Antibody Fv variants against a bacterial Mut7-C protein

The target was a bacterial ubiquitin Mut7-C domain-containing protein.

Target sequence: MPIITFNAFSFLQKKLKQKNIAYSNVTMDLAEGTCVSDLILGLGLTPGDVEVVFINGRVSSTNTIIADQDRIALVPHGTPGPYRVLLGFKNKQPDTLPRSE

Starting Fv: VH: EVQLLESGGGLVQPGGSLRLSCAASGFTFSSPYMSWVRQAPGKGLEWVSSIITSFNREYYADSVKGRFTISRDNSKNTLYLQMNSLRAEDTAVYYCAREVTRRRRGRRPEIVWGQGTTVTVSS VL: QAVLTQPASLSASPGASASLTCTLRSGLNVGDYAIFWYQQKPGSPPQYLLRYLSDSDKQQGSGVPSRFSGSKDASANAGILLISGLQSEDEADYYCMIRHNLRNVFGGGTKLTVL

Structure prediction before any mutation:
């Protein structure tokens, strides 16, 4: 039974606000077996909306199964700065921290 | 603890409709996954439909998609299954099953099953 | 190809152990899924036994005896339900389940006979 902390950044905040969905330091109860792509779709977003996923400060795949107490951050395309340069693809990239400007 | 009671089963002709209910009693902090599971006579368990409460999204087995609709009424703590265009192969005992949690202590899902309600589709 | 495959039947003696397998189809990796186990006796609804993802992430159902345990065999791509110290009341149908794309997928069930 995952209970997670969720954050969305930049353009995702506007999209979620329009859906009346909280997006900053949000506690969520998830069904067992939920992966990151399920979370993205469950929030009414598309895979194209999210460039990078962080789980506990590390870049993670959208196929990653979410664990209890995970801290999850979604970062959209068009996020400025060096973060986009760091291969912010949906595959893993250890030690990369979320950036929200 | 949490108890589930299904109702609304019965005998119906092919092409008919039924609405199943699953009333829950007892305390829980969350039920992030609520489902209907059926069992045809002498057969195994078959998942039918689920609702993900954290996302308000519904999922259906291919065999029932377009004919069945899952819903809930939080004020009555009740899960529903509207079954339309019923077929002989829909004949089964229908169980309600819920993933439930007590407060953060333990933080482990309990899976609670109801007693089932029988649907018979026969001419 | 079925998503989960269970042997249709298994027999074991009282006091012995039974090892019930739940094999995932090619293309799925057992390491990625929590395996849920249910017991069903004739005329009764299923009852939740346990869930196993890993040794650090597993859960016993309320009131389920510790002689029921879960594990995985990665080389066989299978979840395992181990029942030790078999008793006559363990004679039942046993179902495994995974949650795949947020859909519950059940195995076909194994009828355990305790002779």
């Amino acid at each position: 039974m995952p209970i997670i902390t969720f954050n969305a950044f930049s353009f995702l905040q506007k999209k979620l606000k329009q859906k009346n969905i909280a997006y900053s330091n949000v506690t969520m109860d998830l069904a067992e077996g939920t992966c990151v792509s399920d979370l993205i779709l469950g929030l009414g977003l598309t895979p194209g909306d999210v460039e990078v996923v962080f789980i506990n400060g590390r870049v993670s795949s959208t196929n990653t199964i979410i664990a209890d107490q995970d801290r999850i951050a979604l970062v959209p395309h068009g996020t400025p700065g060096p973060y986009r340069v760091l291969l912010g693809f949906k595959n893993k990239q250890p030690d990369t921290l979320p950036r929200s400007e | 603890e949490v108890q589930l009671l299904e109702s609304g089963g019965g005998l119906v002709q092919p092409g008919g409709s039924l609405r199943l209910s699953c009333a829950a009693s007892g305390f829980t902090f969350s039920s992030p996954y609520m489902s209907w599971v059926r069992q045809a006579p002498g057969k195994g368990l078959e998942w039918v439909s689920s609702i993900i409460t954290s996302f308000n999204r519904e999922y259906y087995a291919d065999s029932v998609k377009g004919r069945f609709t899952i819903s809930r009424d939080n004020s009555k703590n009740t899960l529903y299954l509207q079954m339309n265009s019923l077929r002989a192969e829909d004949t089964a005992v229908y169980y309600c099953a819920r993933e439930v949690t007590r407060r953060r202590r333990g933080r482990r899902p309990e899976i609670v099953w109801g007693q089932g309600t029988t649907v018979t589709v026969s001419s | 190809q079925a998503v989960l495959t269970q042997p249709a039947s298994l027999s074991a003696s009282p006091g012995a152990s039974a090892s019930l397998t739940c094999t995932l189809r090619s293309g799925l990796n057992v390491g990625d899924y929590a395996i849920f186990w249910y017991q069903q006796k004739p005329g009764s609804p299923p009852q939740y036994l346990l869930r196993y993802l890993s040794d650090s992430d597993k859960q016993q159902g309320s009131g389920v005896p510790s002689r029921f345990s879960g594990s995985k065999d990665a080389s066989a791509n299978a979840g395992i339900l181990l029942i030790s110290g078999l008793q006559s009341e363990d004679e039942a149908d046993y179902y495994c389940m995974i949650r795949h794309n947020l859909r519950n997928v059940f195995g076909g069930g194994t009828k355990l006979t305790v002779l």

All structures and outcomes here were predicted by computation, and none was measured experimentally.

Design 1. H:P109S in CDR-H3 was paired with L:L102N in CDR-L3 (H: and L: mark the heavy and light chains, target residues have no prefix, and each chain is numbered sequentially). H:Pro109 had rested against Met1, and L:Leu102 against Thr34 and Asp38. The design was predicted to bind much more tightly than the start and became the template for further mutations. H:Ser109 hydrogen-bonded to the backbone of Met1, and L:Asn102 to that of the helical Asp38, while H:Arg57 shifted its hydrogen bond from Leu41 to Gly42. Supplying polar partners for the target's backbone probably helped, though this design could not divide the credit.

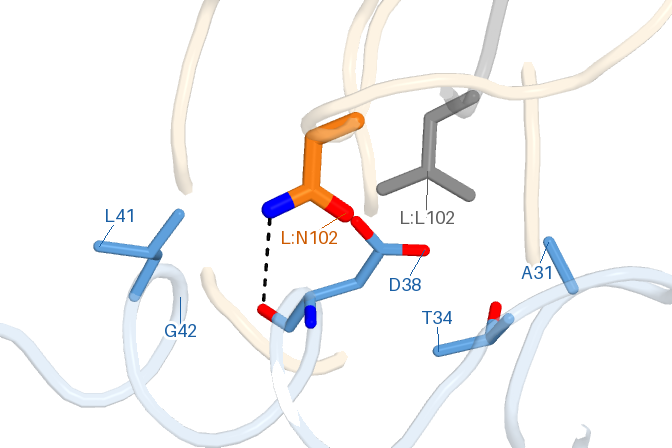
L:L102N near Thr34 and Asp38, with the old side chain gray, the new one orange and target residues blue. Throughout, dashed lines are the polar contacts of just the one model drawn; the description keeps to bonds found in a majority of the models.

Design 2. L:A34I in CDR-L1 came with L:D57N in CDR-L2. The alanine had only grazed Gly33 and Ile65, and the aspartate Ala67. Predicted binding tightened, and both mutations entered the template. L:Ile34 packed against Gly33 and Ile65, whereas L:Asn57 made no lasting contact. Fuller hydrophobic packing was a plausible cause, but neither mutation was tested alone.

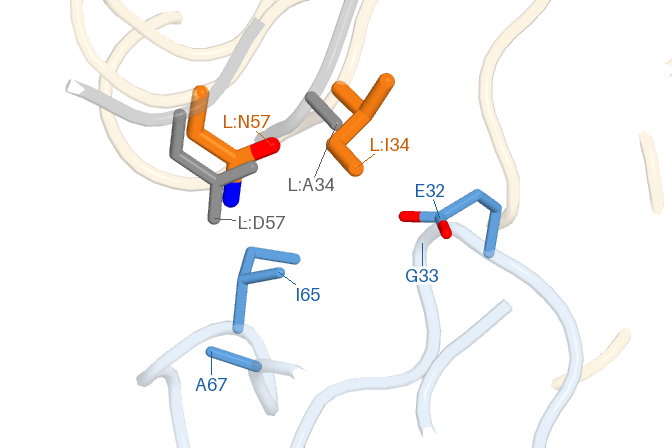
L:A34I and L:D57N with Gly33, Ile65 and Ala67.

Design 3. H:S54Y replaced a CDR-H2 serine that hydrogen-bonded to the backbone of Asp29, in a target strand. The variant was predicted to bind about as tightly as the template, which was kept. The tyrosine lay against Met28, but both the serine's bond and that of H:Ser30 to Asp29 disappeared. New packing may have offset the lost polar contacts.

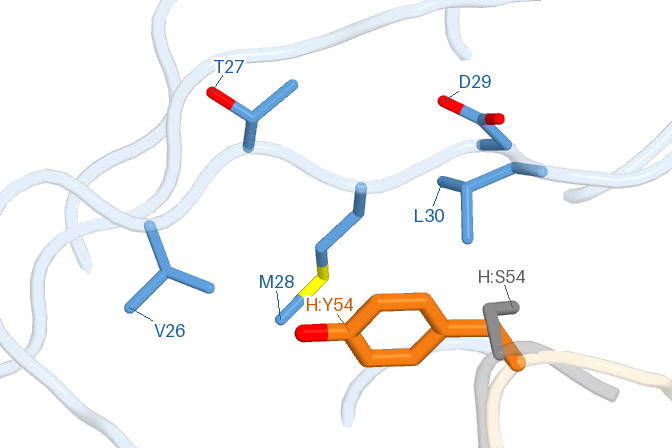
H:S54Y beside Met28, Asp29 and Leu30.

Design 4. L:F36L altered a CDR-L1 phenylalanine that leaned on Glu32. This design was predicted to bind more weakly and was set aside. Leucine kept no consistent contact with the target, suggesting that the ring's reach and broad face were needed to cover the glutamate.

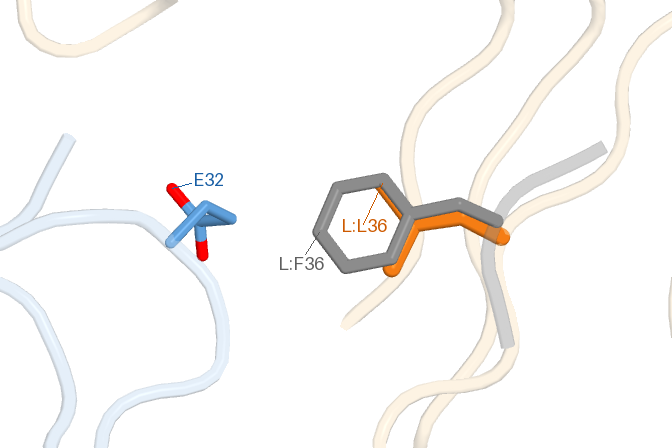
L:F36L next to Glu32.

Design 5. H:R105I changed a CDR-H3 residue with no persistent target contact, and L:N102F changed the asparagine bonded to Asp38. Weaker binding was predicted, so neither was retained. Phenylalanine still touched Asp38 but formed no hydrogen bonds to it, and H:Arg107 lost its backbone bond to Met1. Those losses probably mattered, although an effect of removing H:Arg105 could not be excluded.

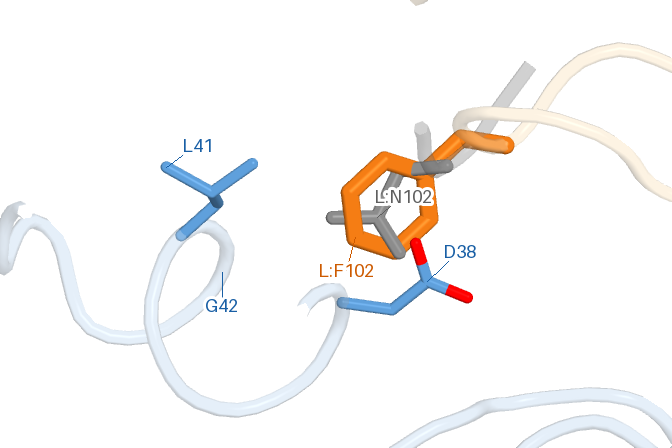
L:N102F with Asp38, Leu41 and Gly42.

Design 6. H:S109P restored the starting proline in place of the serine bonded to Met1. The reversion was predicted to bind more weakly, and serine stayed. Proline packed against Met1 and Glu32, but it has neither a hydroxyl nor a backbone NH to donate. Both this position and H:Arg107 lost their hydrogen bonds to Met1, supporting a role for the serine in anchoring CDR-H3.

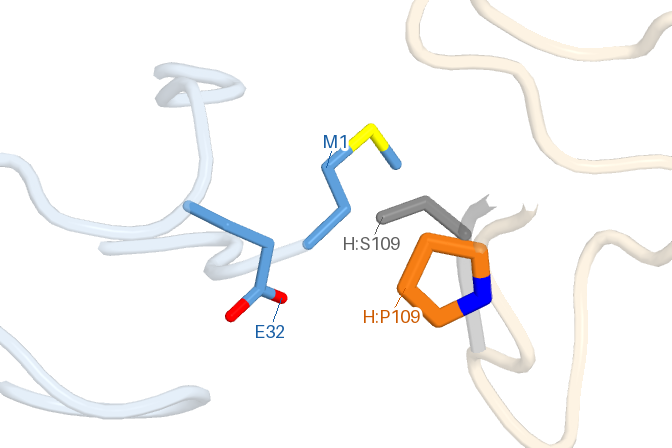
H:S109P with Met1 and Glu32.

Design 7. H:R57F exchanged the CDR-H2 arginine that lay against Gly42 and hydrogen-bonded to its backbone. Binding was predicted to be much weaker, and the template stood. The ring contacted Gly42 and Leu43, but the hydrogen bond was gone, as was that between H:Arg107 and Met1. Gly42 sits near the end of a helix, where exposed carbonyls tend to favor donors and positive charge, so extra packing was probably a poor substitute.

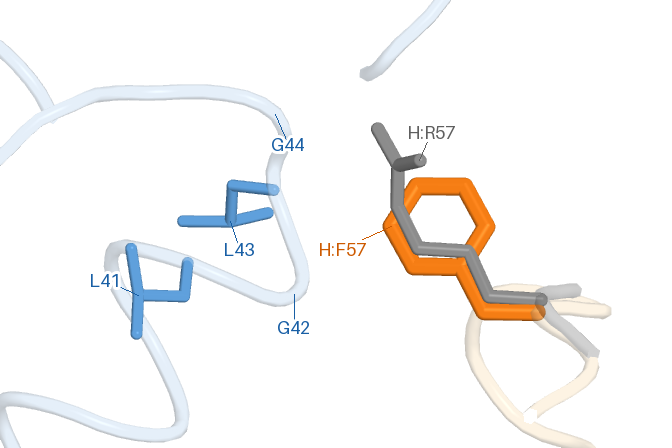
H:R57F beside Leu41, Gly42, Leu43 and Gly44.

Design 8. L:I34V trimmed one carbon from the CDR-L1 isoleucine touching Gly33 and Ile65. The result was predicted to bind more tightly and became the template. Valine kept both partners, so the contacts did not explain the gain; the smaller branched side chain may simply have fitted more easily.

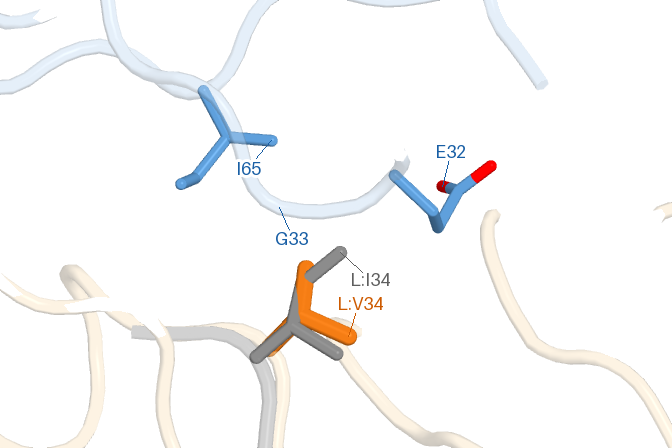
L:I34V with Glu32, Gly33 and Ile65.

Design 9. L:D32T and L:Y33I changed neighbors in CDR-L1. The aspartate had brushed Asn63 and Ile65, and the tyrosine only Ile65. Together they weakened predicted binding and were dropped. L:Thr32 kept the same marginal contacts, while L:Ile33 had no regular partner. Such small differences offered no clear explanation.

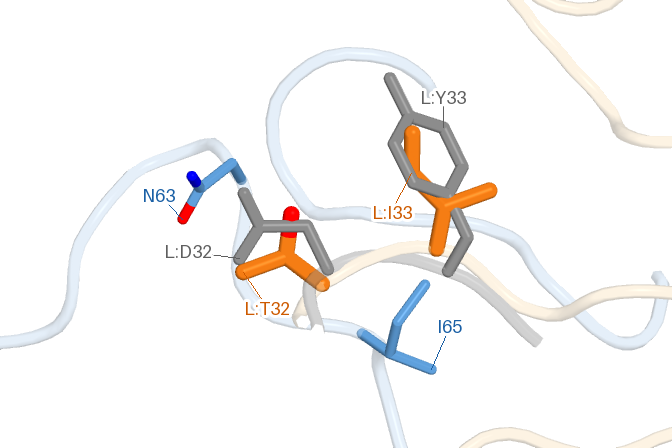
L:D32T and L:Y33I near Asn63 and Ile65.

Design 10. H:P32Y in CDR-H1 was combined with H:S54H in CDR-H2. The proline had nestled against Met1, Leu30 and Ala31, while the serine touched Met28 and bonded to the Asp29 backbone. The design was predicted to bind much more weakly and was discarded. Its placement on the target was too uncertain to assign contacts. Since H:Ser54 had tolerated a change to tyrosine, crowding at the proline's site was the likelier cause, though this was not isolated.

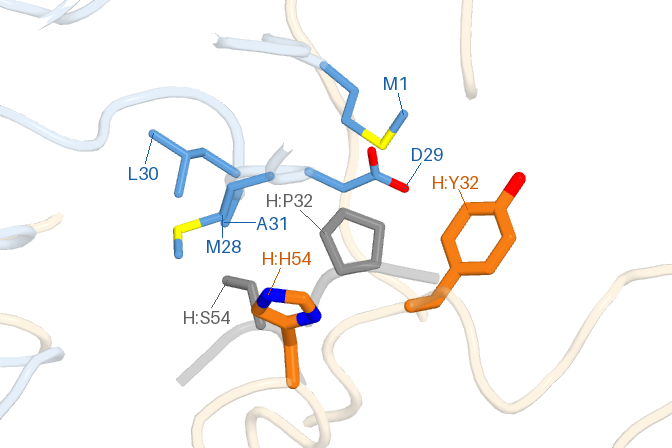
H:P32Y and H:S54H laid onto the template's pose, with Met1 and Met28 through Ala31.

Design 11. L:R51N replaced a framework arginine that packed against Glu32 and formed a salt bridge with it. Predicted binding was essentially unchanged, and the template kept its arginine. Asparagine scarcely reached Glu32, but L:Gln59 gained a hydrogen bond to that glutamate, perhaps compensating for the missing bridge.

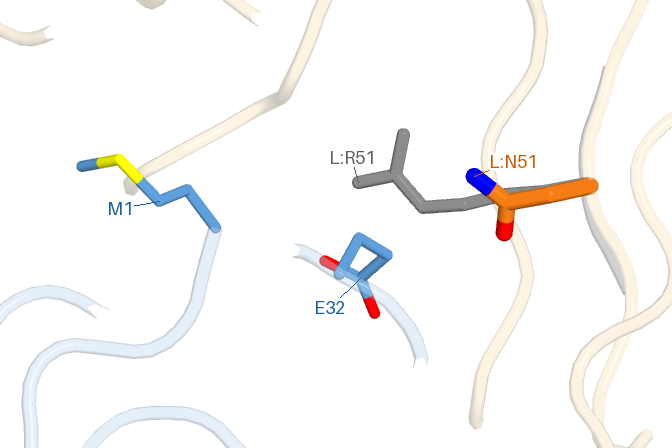
L:R51N with Met1 and Glu32.

Design 12. H:R57L and L:R51L put leucines in place of the arginines engaging Gly42 and Glu32, respectively. This variant was predicted to bind far more weakly and went no further. Each leucine still touched its partner, but the hydrogen bond and salt bridge were lost. Designs 7 and 11 pointed to the heavy-chain mutation as the larger cost, although neither leucine was tried separately.

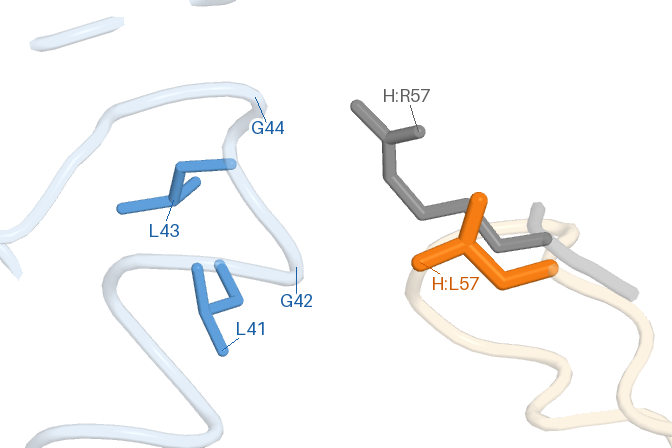
H:R57L near Leu41, Gly42 and Leu43.

Design 13. H:Y59R in CDR-H2 accompanied L:D32L in CDR-L1. The tyrosine had made glancing contact with Gly42, and the aspartate with Asn63 and Ile65. The prediction was weaker binding, leaving the template as it was. H:Arg59 found no stable partner, and L:Leu32 settled against Asn63. Packing was lost between H:Phe55 and Asp38 and between L:Val34 and Ile65, which may have outweighed the new contact.

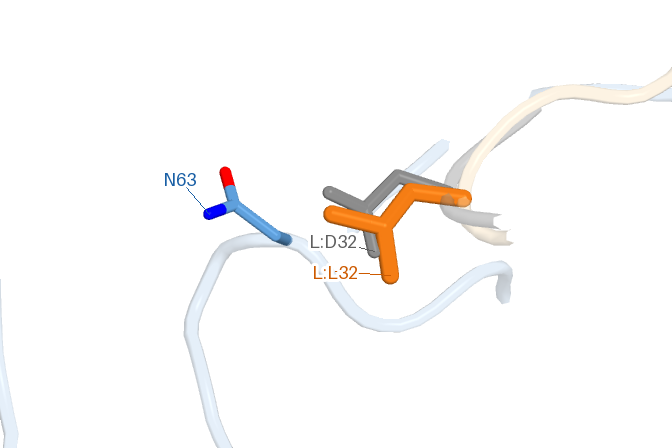
L:D32L beside Asn63.

Design 14. H:R57Q and L:D32T replaced the arginine bonded to Gly42 and the aspartate skimming Asn63 and Ile65. The pair was predicted to bind more weakly and was not adopted. Glutamine preserved the hydrogen bond to Gly42 but not the packing, and threonine packed against Asn63. The decline was milder than in designs with H:Phe57 or H:Leu57, consistent with that bond being useful, though the second mutation blurred the comparison.

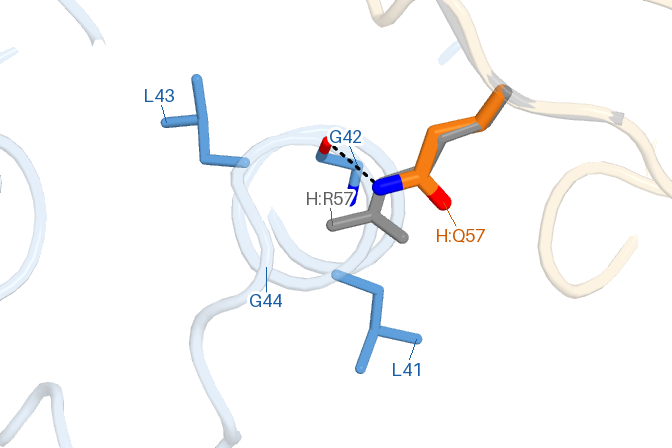
H:R57Q with Leu41 through Gly44.

Design 15. L:R99Y changed the CDR-L3 arginine that hydrogen-bonded to the Glu32 backbone. Predicted binding stayed roughly level, and the mutation was not carried forward. Tyrosine gave up the bond but spread across Ala31, Gly33, Thr34 and Asp38, apparently an even trade.

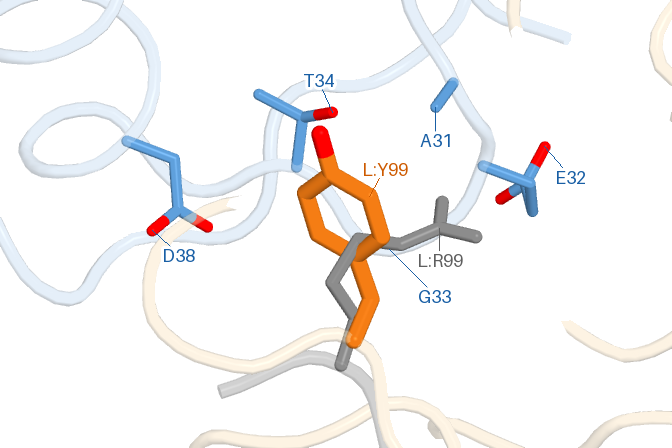
L:R99Y with Ala31 through Thr34 and Asp38.

Design 16. L:N102D swapped the CDR-L3 asparagine bonded to Asp38 for its acidic counterpart. The design was predicted to bind much more weakly, so asparagine remained. The hydrogen bonds to Asp38 vanished, along with that from L:Arg99 to Glu32. Because the shape hardly changed, the likely causes were the loss of the amide donor and repulsion between neighboring carboxylates.

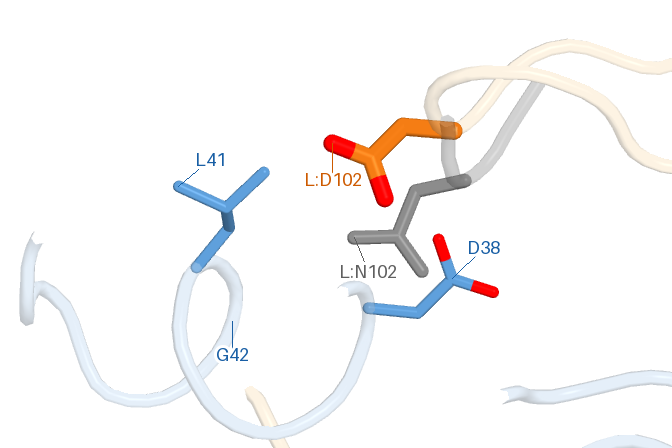
L:N102D near Asp38, Leu41 and Gly42.

Design 8 was the best overall and was predicted to bind much more tightly than the start, with a confidently modelled interface. It differed from the start by H:P109S, L:A34V, L:D57N and L:L102N.

Final Fv: VH: EVQLLESGGGLVQPGGSLRLSCAASGFTFSSPYMSWVRQAPGKGLEWVSSIITSFNREYYADSVKGRFTISRDNSKNTLYLQMNSLRAEDTAVYYCAREVTRRRRGRRSEIVWGQGTTVTVSS VL: QAVLTQPASLSASPGASASLTCTLRSGLNVGDYVIFWYQQKPGSPPQYLLRYLSDSNKQQGSGVPSRFSGSKDASANAGILLISGLQSEDEADYYCMIRHNNRNVFGGGTKLTVL

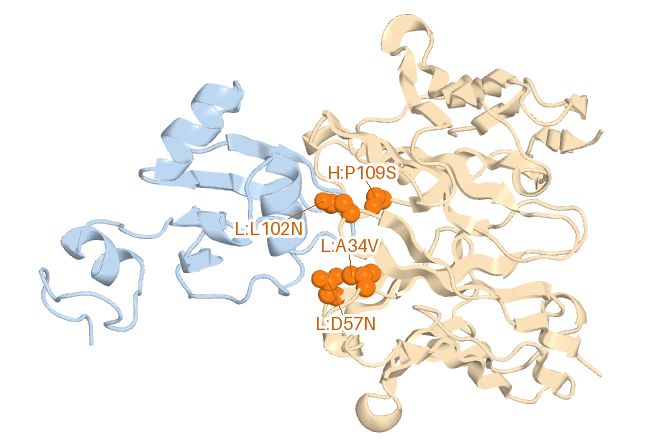
The whole final complex, with the target pale blue, the binder pale orange and side chains that differ from the start as orange spheres.

The predictions favored a binder that offered hydrogen bonds to this target's backbone: a small hydroxyl at H:Ser109 for Met1, a neutral amide at L:Asn102 for Asp38, and a long, positive donor at H:Arg57 for Gly42. They also favored well-sized packing residues, with the aromatic L:Phe36 on Glu32, the compact L:Val34 on Gly33 and Ile65, and probably the small H:Pro32 on Met1, Leu30 and Ala31. H:Phe55 packed broadly across strand and helix, and H:Arg107 formed a salt bridge with Asp68, but neither was varied.

H:Ser54, L:Arg51 and L:Arg99 each tolerated a substitution that brought compensating contacts. The predictions disfavored negative charge beside Asp38, hydrophobic replacements for H:Ser109, L:Asn102 or H:Arg57, and leucine in place of L:Phe36. Bulk at H:Pro32 and replacement of L:Asp32 also looked unfavorable, though that evidence came only from paired mutations.